Edits to a nanobody against a Candidatus Binatus endonuclease domain-containing protein

The target was an endonuclease domain-containing protein from Candidatus Binatus sp., possibly a single domain of it: MPSSESSHETARKLRRQQTAAEQILWRHLRGRRICNAKFRRQFPIGPYFTDFCSIERRVIVELDGSQHADHSGDDEVRTSYLISRGYLVLRFWNDQVLKSADAVLAGIEKVLSLDSSES

The starting nanobody, numbered sequentially rather than by an antibody scheme: QVQLQESGGGLVQAGESLRLSCAASGGFSSFKQTGWFRQAPGKEREFVASIASFRNINYAMDFVKGRFTISRDNSKNTLYLQMNSLKPEDTAVYYCAAHKSRTLMFNDRQYDYWGQGTQVTVSS

Computed backbone of the complex, before any changes:
Amino acid sequence: MPSSESSHETARKLRRQQTAAEQILWRHLRGRRICNAKFRRQFPIGPYFTDFCSIERRVIVELDGSQHADHSGDDEVRTSYLISRGYLVLRFWNDQVLKSADAVLAGIEKVLSLDSSES
Amino acid sequence: QVQLQESGGGLVQAGESLRLSCAASGGFSSFKQTGWFRQAPGKEREFVASIASFRNINYAMDFVKGRFTISRDNSKNTLYLQMNSLKPEDTAVYYCAAHKSRTLMFNDRQYDYWGQGTQVTVSS
Repeated sequence: MPSSESSHETARKLRRQQTAAEQILWRHLRGRRICNAKFRRQFPIGPYFTDFCSIERRVIVELDGSQHADHSGDDEVRTSYLISRGYLVLRFWNDQVLKSADAVLAGIEKVLSLDSSES
Repeated sequence: QVQLQESGGGLVQAGESLRLSCAASGGFSSFKQTGWFRQAPGKEREFVASIASFRNINYAMDFVKGRFTISRDNSKNTLYLQMNSLKPEDTAVYYCAAHKSRTLMFNDRQYDYWGQGTQVTVSS
């Protein structure tokens, strides 16, 4: 019984169970669709995995669940680390993406446009 | 101890403009992000606009498709929300809010400082 084939099926199931908010956002970020910025999903930086990361633009986009209100201590350590590595971190609720995807994407675009124009 | 106080709300007709102000008793220099939220009757509080600073660049963003412009006058320690082309659905209590974290936050749970709110009513 190949355990590697079972692991691949589990990974595919988990990817299919990605949140609707992640799927909406990725559809618009992939393929350099916004400001020609390359984003990667679930990208590791140090000990942390980021939801969406543009390495060359030093921008991270994070999606939060609405029920994680009291995990701020760990979030501050993680955020400080990512900032120390030169990243700007944008955080949205999942339901902001679901309800107002165009506004979320416009905010990301604005950050990328202003950062590009500074250089 | 910083206190935020909104002003400039009122009753206006659809299509008109209104400018909200928010004064901070200790100034805004200690905050990394300042902005505006609103809450209509029977609805959840929602993000309207914010200014944040990162790498000496100010990022002003809004969720009302550019109809509202946020600005800050550091000489007066005042945050403004210029509200243009007002619609009845903009009727709400508007809150000034701020936080010290360097993350750009668009949810209301992570803002630490809040004003008491100012009512904006837009009649048809």

All structures and effects on binding were predicted by computer, not measured.

Variant 1. Met105Tyr changed a binder CDR3 residue that lay against the target's Arg91. With this edit, predicted association seemed to improve, and the variant replaced the starting design as the incumbent. Tyr105 kept the same partner. An aromatic ring may offer arginine a better stacking surface than flexible methionine does.

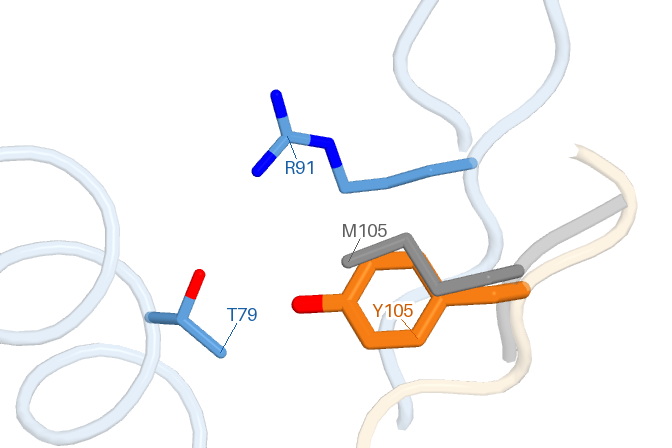
Met105Tyr near the target's Thr79 and Arg91, with the old side chain gray, the new one orange and target residues blue. Throughout, dashed lines are the polar contacts of just the one model drawn; only those that persist from model to model count as bonds in the text.

Variant 2. Thr103Ile altered a CDR3 residue touching the target's Val89 and Arg91. The prediction was essentially unaltered binding, so the incumbent stayed. Isoleucine kept both contacts and reached the target's Thr79, while the binder's Arg55 lost its hydrogen bond to the target's Gly86 backbone. The extra nonpolar contact brought no evident net gain.

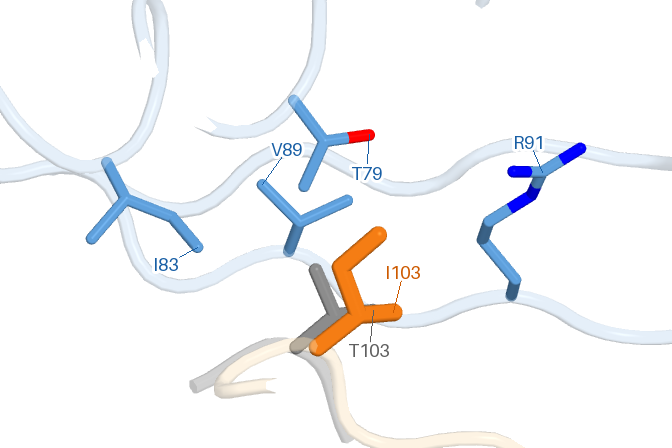
Thr103Ile with the target's Thr79, Ile83, Val89 and Arg91.

Variant 3. This combined Phe54Glu in CDR2 with Leu104Val, Arg109Leu and Gln110Arg in CDR3. Phe54 had rested on the target's Tyr87 and Leu88. Leu104 had touched its Leu88 and Leu90 and paired backbones with its Val89 and Arg91. Arg109 had contacted the target's Asp64, His71 and Trp93, and Gln110 its His71. The edits greatly hurt computed binding and were dropped. No reliable complex emerged. Placing charge on a nonpolar patch and shortening the leucine were both plausible causes.

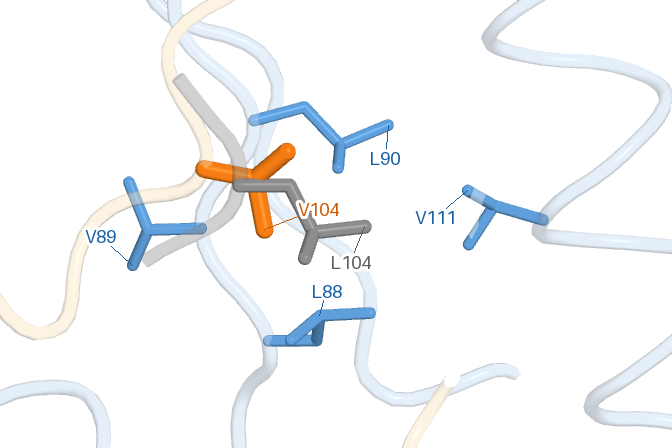
Leu104Val with the target's Leu88, Val89, Leu90 and Val111.

Variant 4. The edits were Arg55Tyr in CDR2 and Arg102Ile, Tyr105His and Arg109Ile in CDR3. On the target, Arg55 had bonded to Gly86 and Asp115, Arg102 had touched Ile83, Tyr105 had touched Arg91, and Arg109 had formed a salt bridge with Asp64. Carrying these edits, the binder was predicted to be far weaker than the incumbent, which remained. Its placement was uncertain. Removing three arginines may have cost important polar contacts, but no edit was isolated.

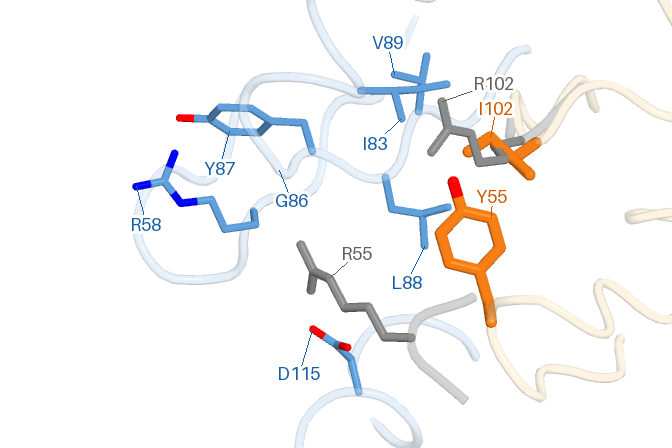
Arg55Tyr and Arg102Ile laid onto the earlier pose, near the target's Ile83, Gly86, Leu88 and Asp115.

Variant 5. Phe54Met, Ile57Leu and Tyr59Val in CDR2 accompanied Asn107Asp in CDR3. On the target, Phe54 had covered Tyr87 and Leu88, and Ile57 had grazed Leu114 and Asp115. Tyr59 had touched Leu88, Val111, Leu114 and Asp115, and Asn107 had met Asp64 and Trp93. Against the incumbent, predicted binding was about equivalent, and nothing was carried forward. Met54 retained only the target's Leu88 and Val59 only its Leu114, while Asp107 hydrogen-bonded to its Trp93. Staying nonpolar may have made the CDR2 edits tolerable, or gains may have masked losses.

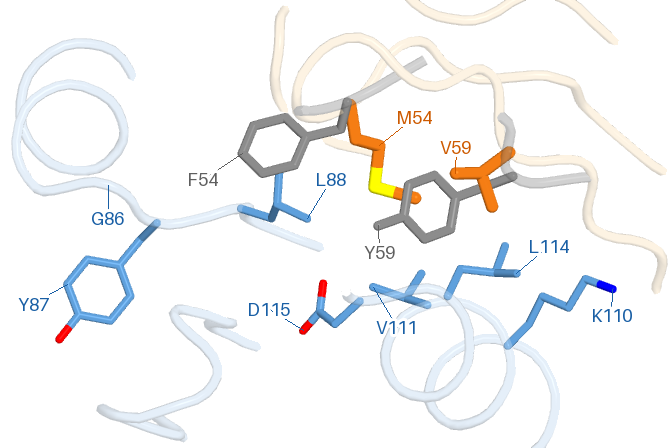
Tyr59Val and Phe54Met with the target's Tyr87, Leu88, Val111 and Leu114.

Variant 6. Arg55Leu came with three CDR3 edits, Ser101Thr, Arg102Ser and Arg109Phe. Ser101 had only brushed the target's Thr79, while the arginines had reached its Asp115, Ile83 and Asp64, respectively, among other partners. Predicted association seemed to deteriorate sharply, and the incumbent stood. The binder could not be placed reliably. The same three arginines had been removed in variant 4, suggesting that at least one mattered.

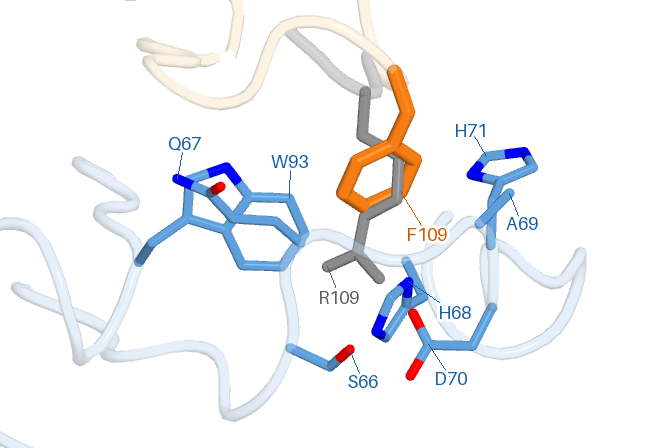
Arg109Phe laid onto the earlier pose, near the target's Ser66, Asp70, His71 and Trp93.

Variant 7. Thr103Val replaced the threonine lying on the target's Val89 and Arg91. The calculation indicated improved binding, making this the incumbent, with Tyr105 retained. Valine kept both contacts and added the target's Thr79. Swapping a hydroxyl for a methyl probably suited this partly nonpolar spot without adding bulk. Isoleucine had touched the same residues, however, so contacts alone did not explain the difference.

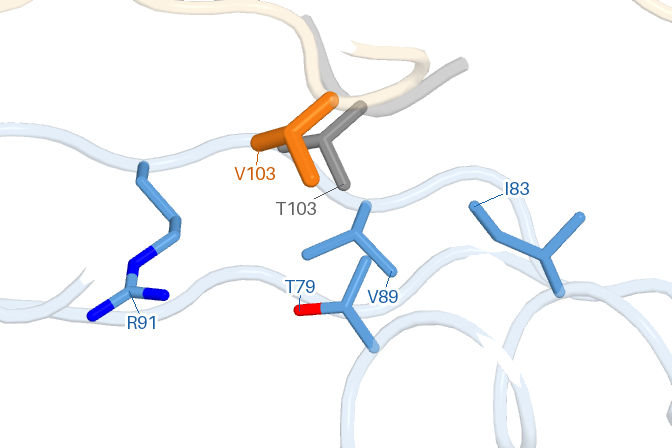
Thr103Val with the target's Thr79, Ile83, Val89 and Arg91.

Variant 8. Phe106Ile, Asn107Leu, Arg109Asn and Gln110Asp all fell in CDR3. Phe106 had nestled against the target's Leu90 and Phe92, its backbone bonding to the target's Arg91 and Gln96. The other three had met the target's Trp93, Ser66 and Asp70, respectively. Together the edits severely hurt predicted binding and were discarded. Only Leu107 stayed in even slight contact, and the binder's Leu104 lost its backbone bond to the target's Arg91. This stretch of loop appeared to have lost its hold.

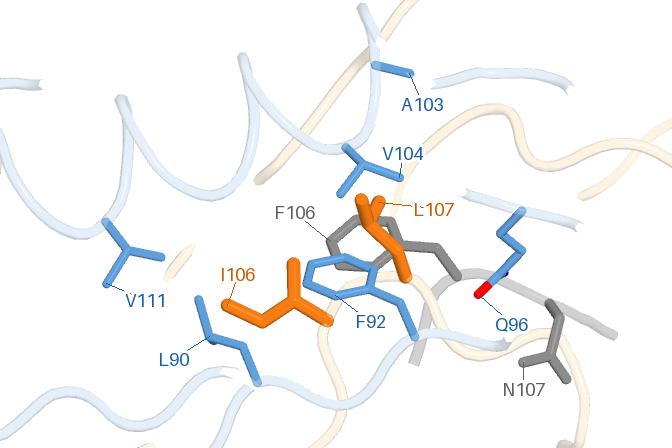
Phe106Ile and Asn107Leu, with the old binder laid onto the new pose, near the target's Leu90, Phe92 and Gln96.

Variant 9. Phe106Met alone replaced the ring that sat on the target's Leu90 and Phe92. This binder was predicted to be much weaker than the incumbent and was set aside. Methionine kept the target's Phe92 and Gln96 but lost its Leu90 and the backbone bond to its Arg91. The binder's Arg55 also lost its salt bridge. Nonpolar character was apparently not enough, and the site probably needed the ring's breadth and rigidity.

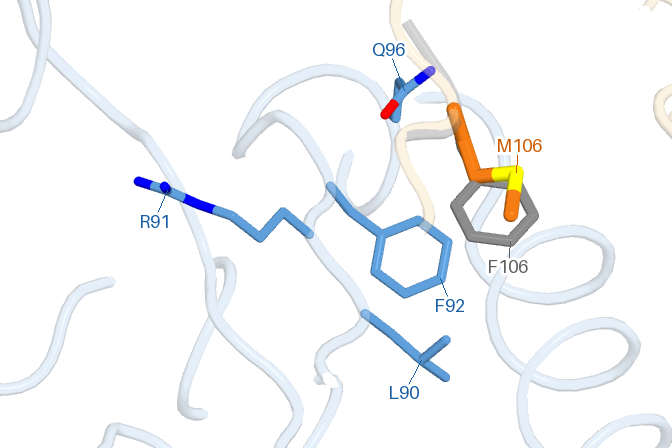
Phe106Met with the target's Leu90, Arg91, Phe92 and Gln96.

Variant 10. Ile57Arg changed a CDR2 residue that merely skimmed the target's Asp115. Compared with the incumbent, computed binding was about level, so the edit was not kept. Arg57 formed a salt bridge with that aspartate and touched the target's Ser119, while contacts elsewhere came and went. Salt bridges at an interface's edge often add little, because water already satisfies both charges.

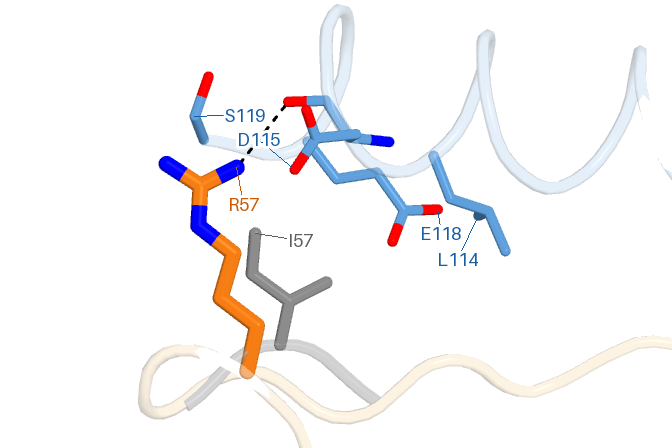
Ile57Arg with the target's Leu114, Asp115, Glu118 and Ser119.

Variant 11. Leu104Asn altered the CDR3 residue that touched the target's Leu88 and Leu90 and paired with its strand backbone. Predicted association seemed to deteriorate drastically, leaving the incumbent in place. No dependable binding arrangement was found. Asparagine resembles leucine in shape, so its polar amide was probably unsuited to a site between two target leucines.

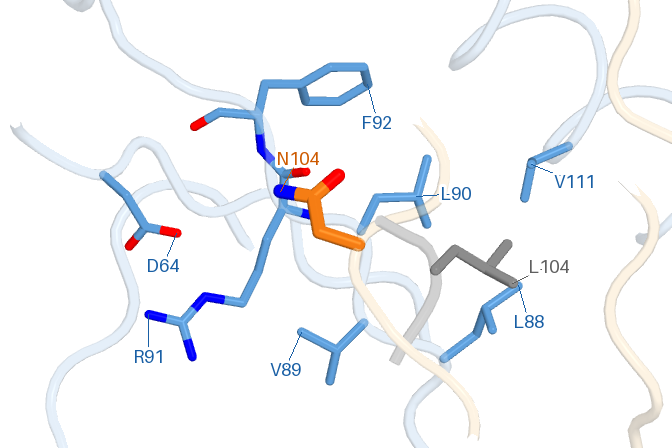
Leu104Asn laid onto the earlier pose, near the target's Leu88, Val89, Leu90 and Arg91.

Variant 12. Arg55Leu, Asn58Leu and Tyr59Glu in CDR2 joined Phe106Gln. On the target, Arg55 had paired with Asp115, Asn58 had grazed Leu114, Tyr59 had covered Leu88, Val111 and Leu114, and Phe106 had touched Leu90 and Phe92. The prediction was severely impaired binding, and the incumbent held. The complex was too uncertain to yield contacts. Given variant 9, losing Phe106 might have sufficed, though a glutamate facing nonpolar residues was also suspect.

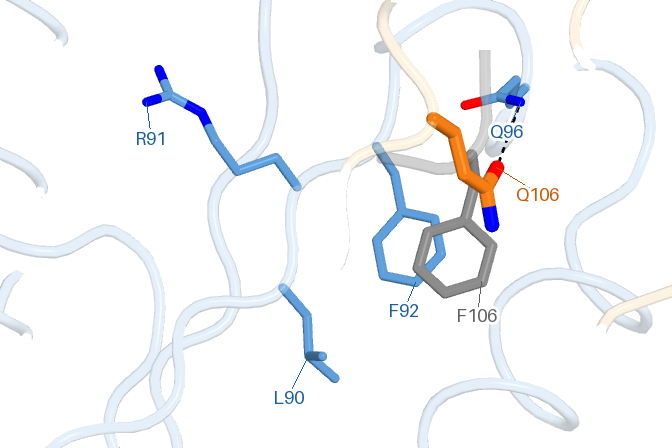
Phe106Gln with the target's Leu90, Arg91, Phe92 and Gln96.

Variant 13. Tyr59Asp replaced the CDR2 ring that spanned the target's Leu88, Val111 and Leu114 and hydrogen-bonded to its Asp115. The edit hurt predicted binding and was not adopted. Asp59 gave up all these contacts for a salt bridge with the target's Lys110. That seemed a poor trade for covering a hydrophobic patch, which valine had still partly done in variant 5.

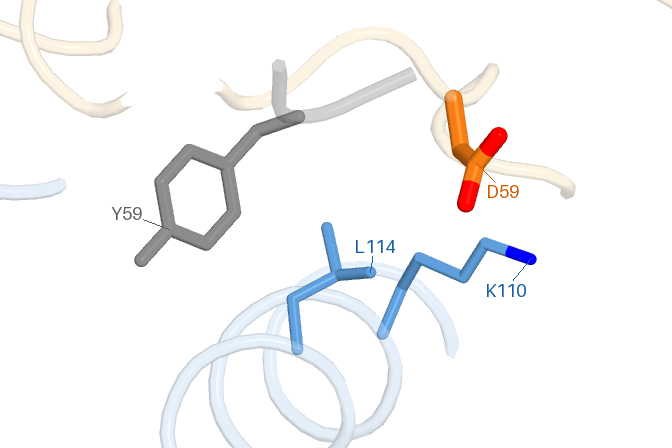
Tyr59Asp, with the old binder laid onto the new pose, near the target's Lys110 and Leu114.

Variant 14. Leu104Tyr enlarged the side chain between the target's Leu88 and Leu90. Carrying it, the binder was expected to be far weaker than the incumbent, which stayed. Tyr104 preserved both backbone pairings and contact with the target's Leu90, but lost its Leu88. Together with variant 11, this suggested that the site required leucine's size as well as its nonpolar character.

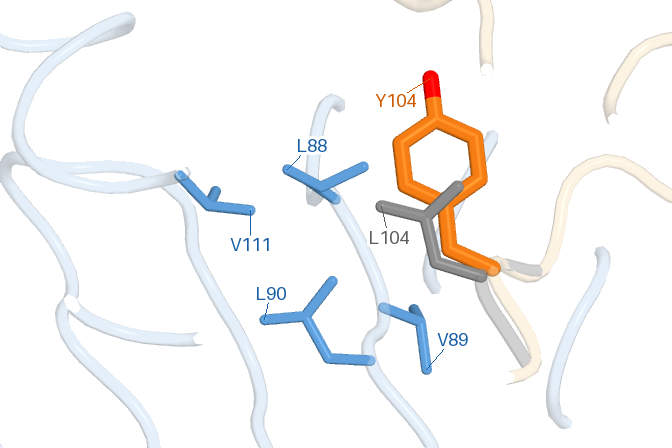
Leu104Tyr with the target's Leu88, Val89, Leu90 and Val111.

Variant 15. The edits were Phe54Leu, Arg55Met, Arg102Tyr and Leu104His. On the target, Phe54 had touched Tyr87 and Leu88, Arg55 had paired with Asp115, Arg102 had lain on Ile83, and Leu104 had met Leu88 and Leu90. Against the incumbent, predicted binding was much weaker, and the edits were abandoned. No convincing complex formed. A polar ring in place of Leu104 was a likely contributor, though the other edits could not be excluded.

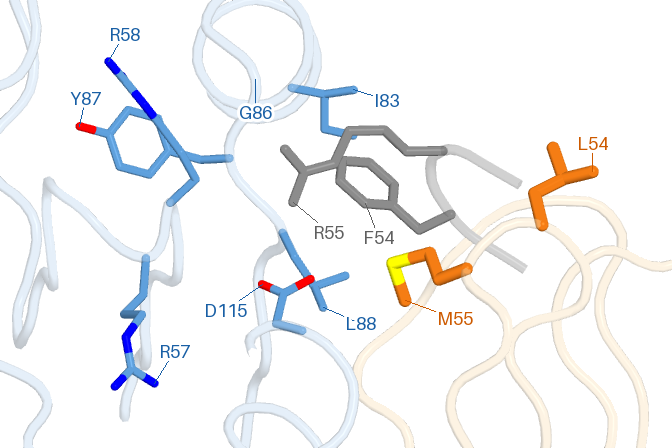
Arg55Met and Phe54Leu laid onto the earlier pose, near the target's Gly86, Tyr87, Leu88 and Asp115.

Variant 16. Phe31Leu in CDR1 came with Asn58Asp, Asn107Ser and Gln110Asp. Phe31 had made no lasting contact, Asn58 had grazed the target's Leu114, Asn107 had touched its Trp93, and Gln110 its Asp70. Predicted association seemed to improve, and this became the incumbent. The binder shifted, letting Asp110 hydrogen-bond to the target's Trp93 and Phe54 spread onto its Ile83 and Gly86. Ser107 made only glancing contact, and Leu31 and Asp58 nothing steady. Arg55's salt bridge and Phe106's backbone bond to the target's Arg91 disappeared. The new seating may have helped, but no single edit could be credited.

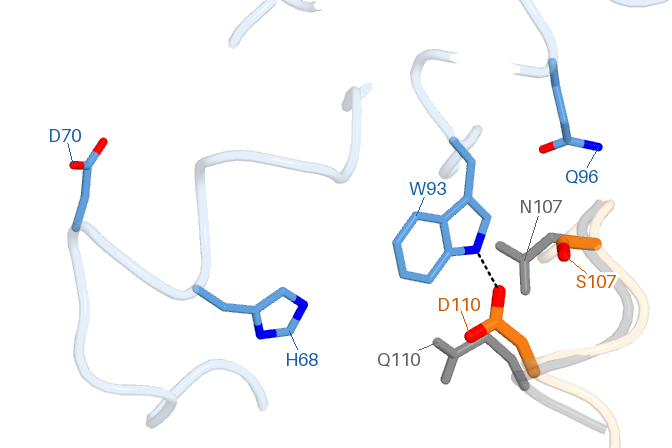
Asn107Ser and Gln110Asp with the target's His68, Asp70, Trp93 and Gln96.

Variant 17. This combined Arg55Thr, Leu104Tyr, Phe106Ser and Ser107His. On the target, Arg55 had bonded to Gly86, Leu104 had touched Leu88 and Leu90, Phe106 had touched Leu90 and Phe92, and Ser107 had brushed Trp93 and Gln96. The calculation indicated greatly impaired binding, so the incumbent remained. The binder sat differently, without the backbone pairing at position 104 or the packing at 106. New contacts, including His107 with the target's Trp93, apparently could not compensate.

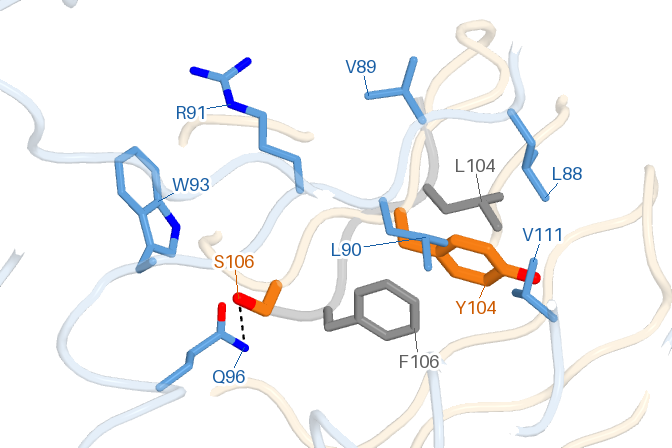
Leu104Tyr and Phe106Ser with the target's Leu88, Leu90, Arg91 and Gln96.

The best design overall was variant 16, carrying Phe31Leu, Asn58Asp, Thr103Val, Met105Tyr, Asn107Ser and Gln110Asp. It had a confidently modelled interface and was predicted to bind far better than the start.

Its sequence was: QVQLQESGGGLVQAGESLRLSCAASGGFSSLKQTGWFRQAPGKEREFVASIASFRNIDYAMDFVKGRFTISRDNSKNTLYLQMNSLKPEDTAVYYCAAHKSRVLYFSDRDYDYWGQGTQVTVSS

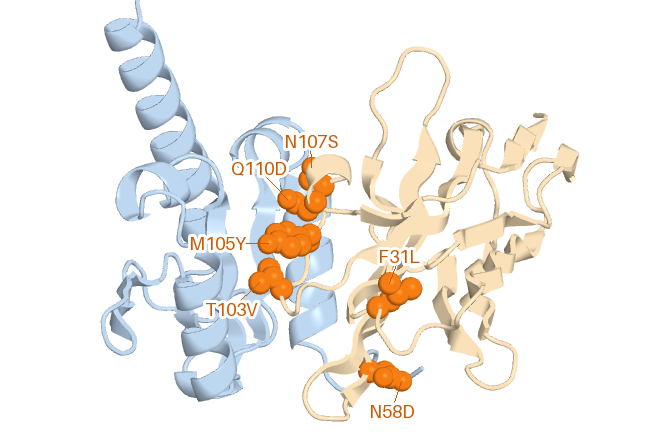
The whole final complex, with the target pale blue, the binder pale orange and side chains differing from the start as orange spheres.

The predictions favored a CDR3 paired with the target's strand at Val89 and Arg91. Binder positions 104 and 106 appeared to carry the interface, needing leucine against the target's Leu88 and Leu90 and phenylalanine against its Leu90 and Phe92. Beside them, a compact nonpolar valine suited position 103, and tyrosine suited 105. In CDR2, the predictions favored nonpolar cover of the target's Leu88 and Leu114 from binder positions 54 and 59. Small polar residues at binder positions 107 and 110 fitted near the target's Trp93, though their individual value was unresolved.

The predictions argued against a polar or bulkier residue at binder position 104, losing the ring at 106, and trading hydrophobic contact for a salt bridge at 59. Replacing the binder's Arg55, Arg102 or Arg109 also looked risky, although none was changed alone.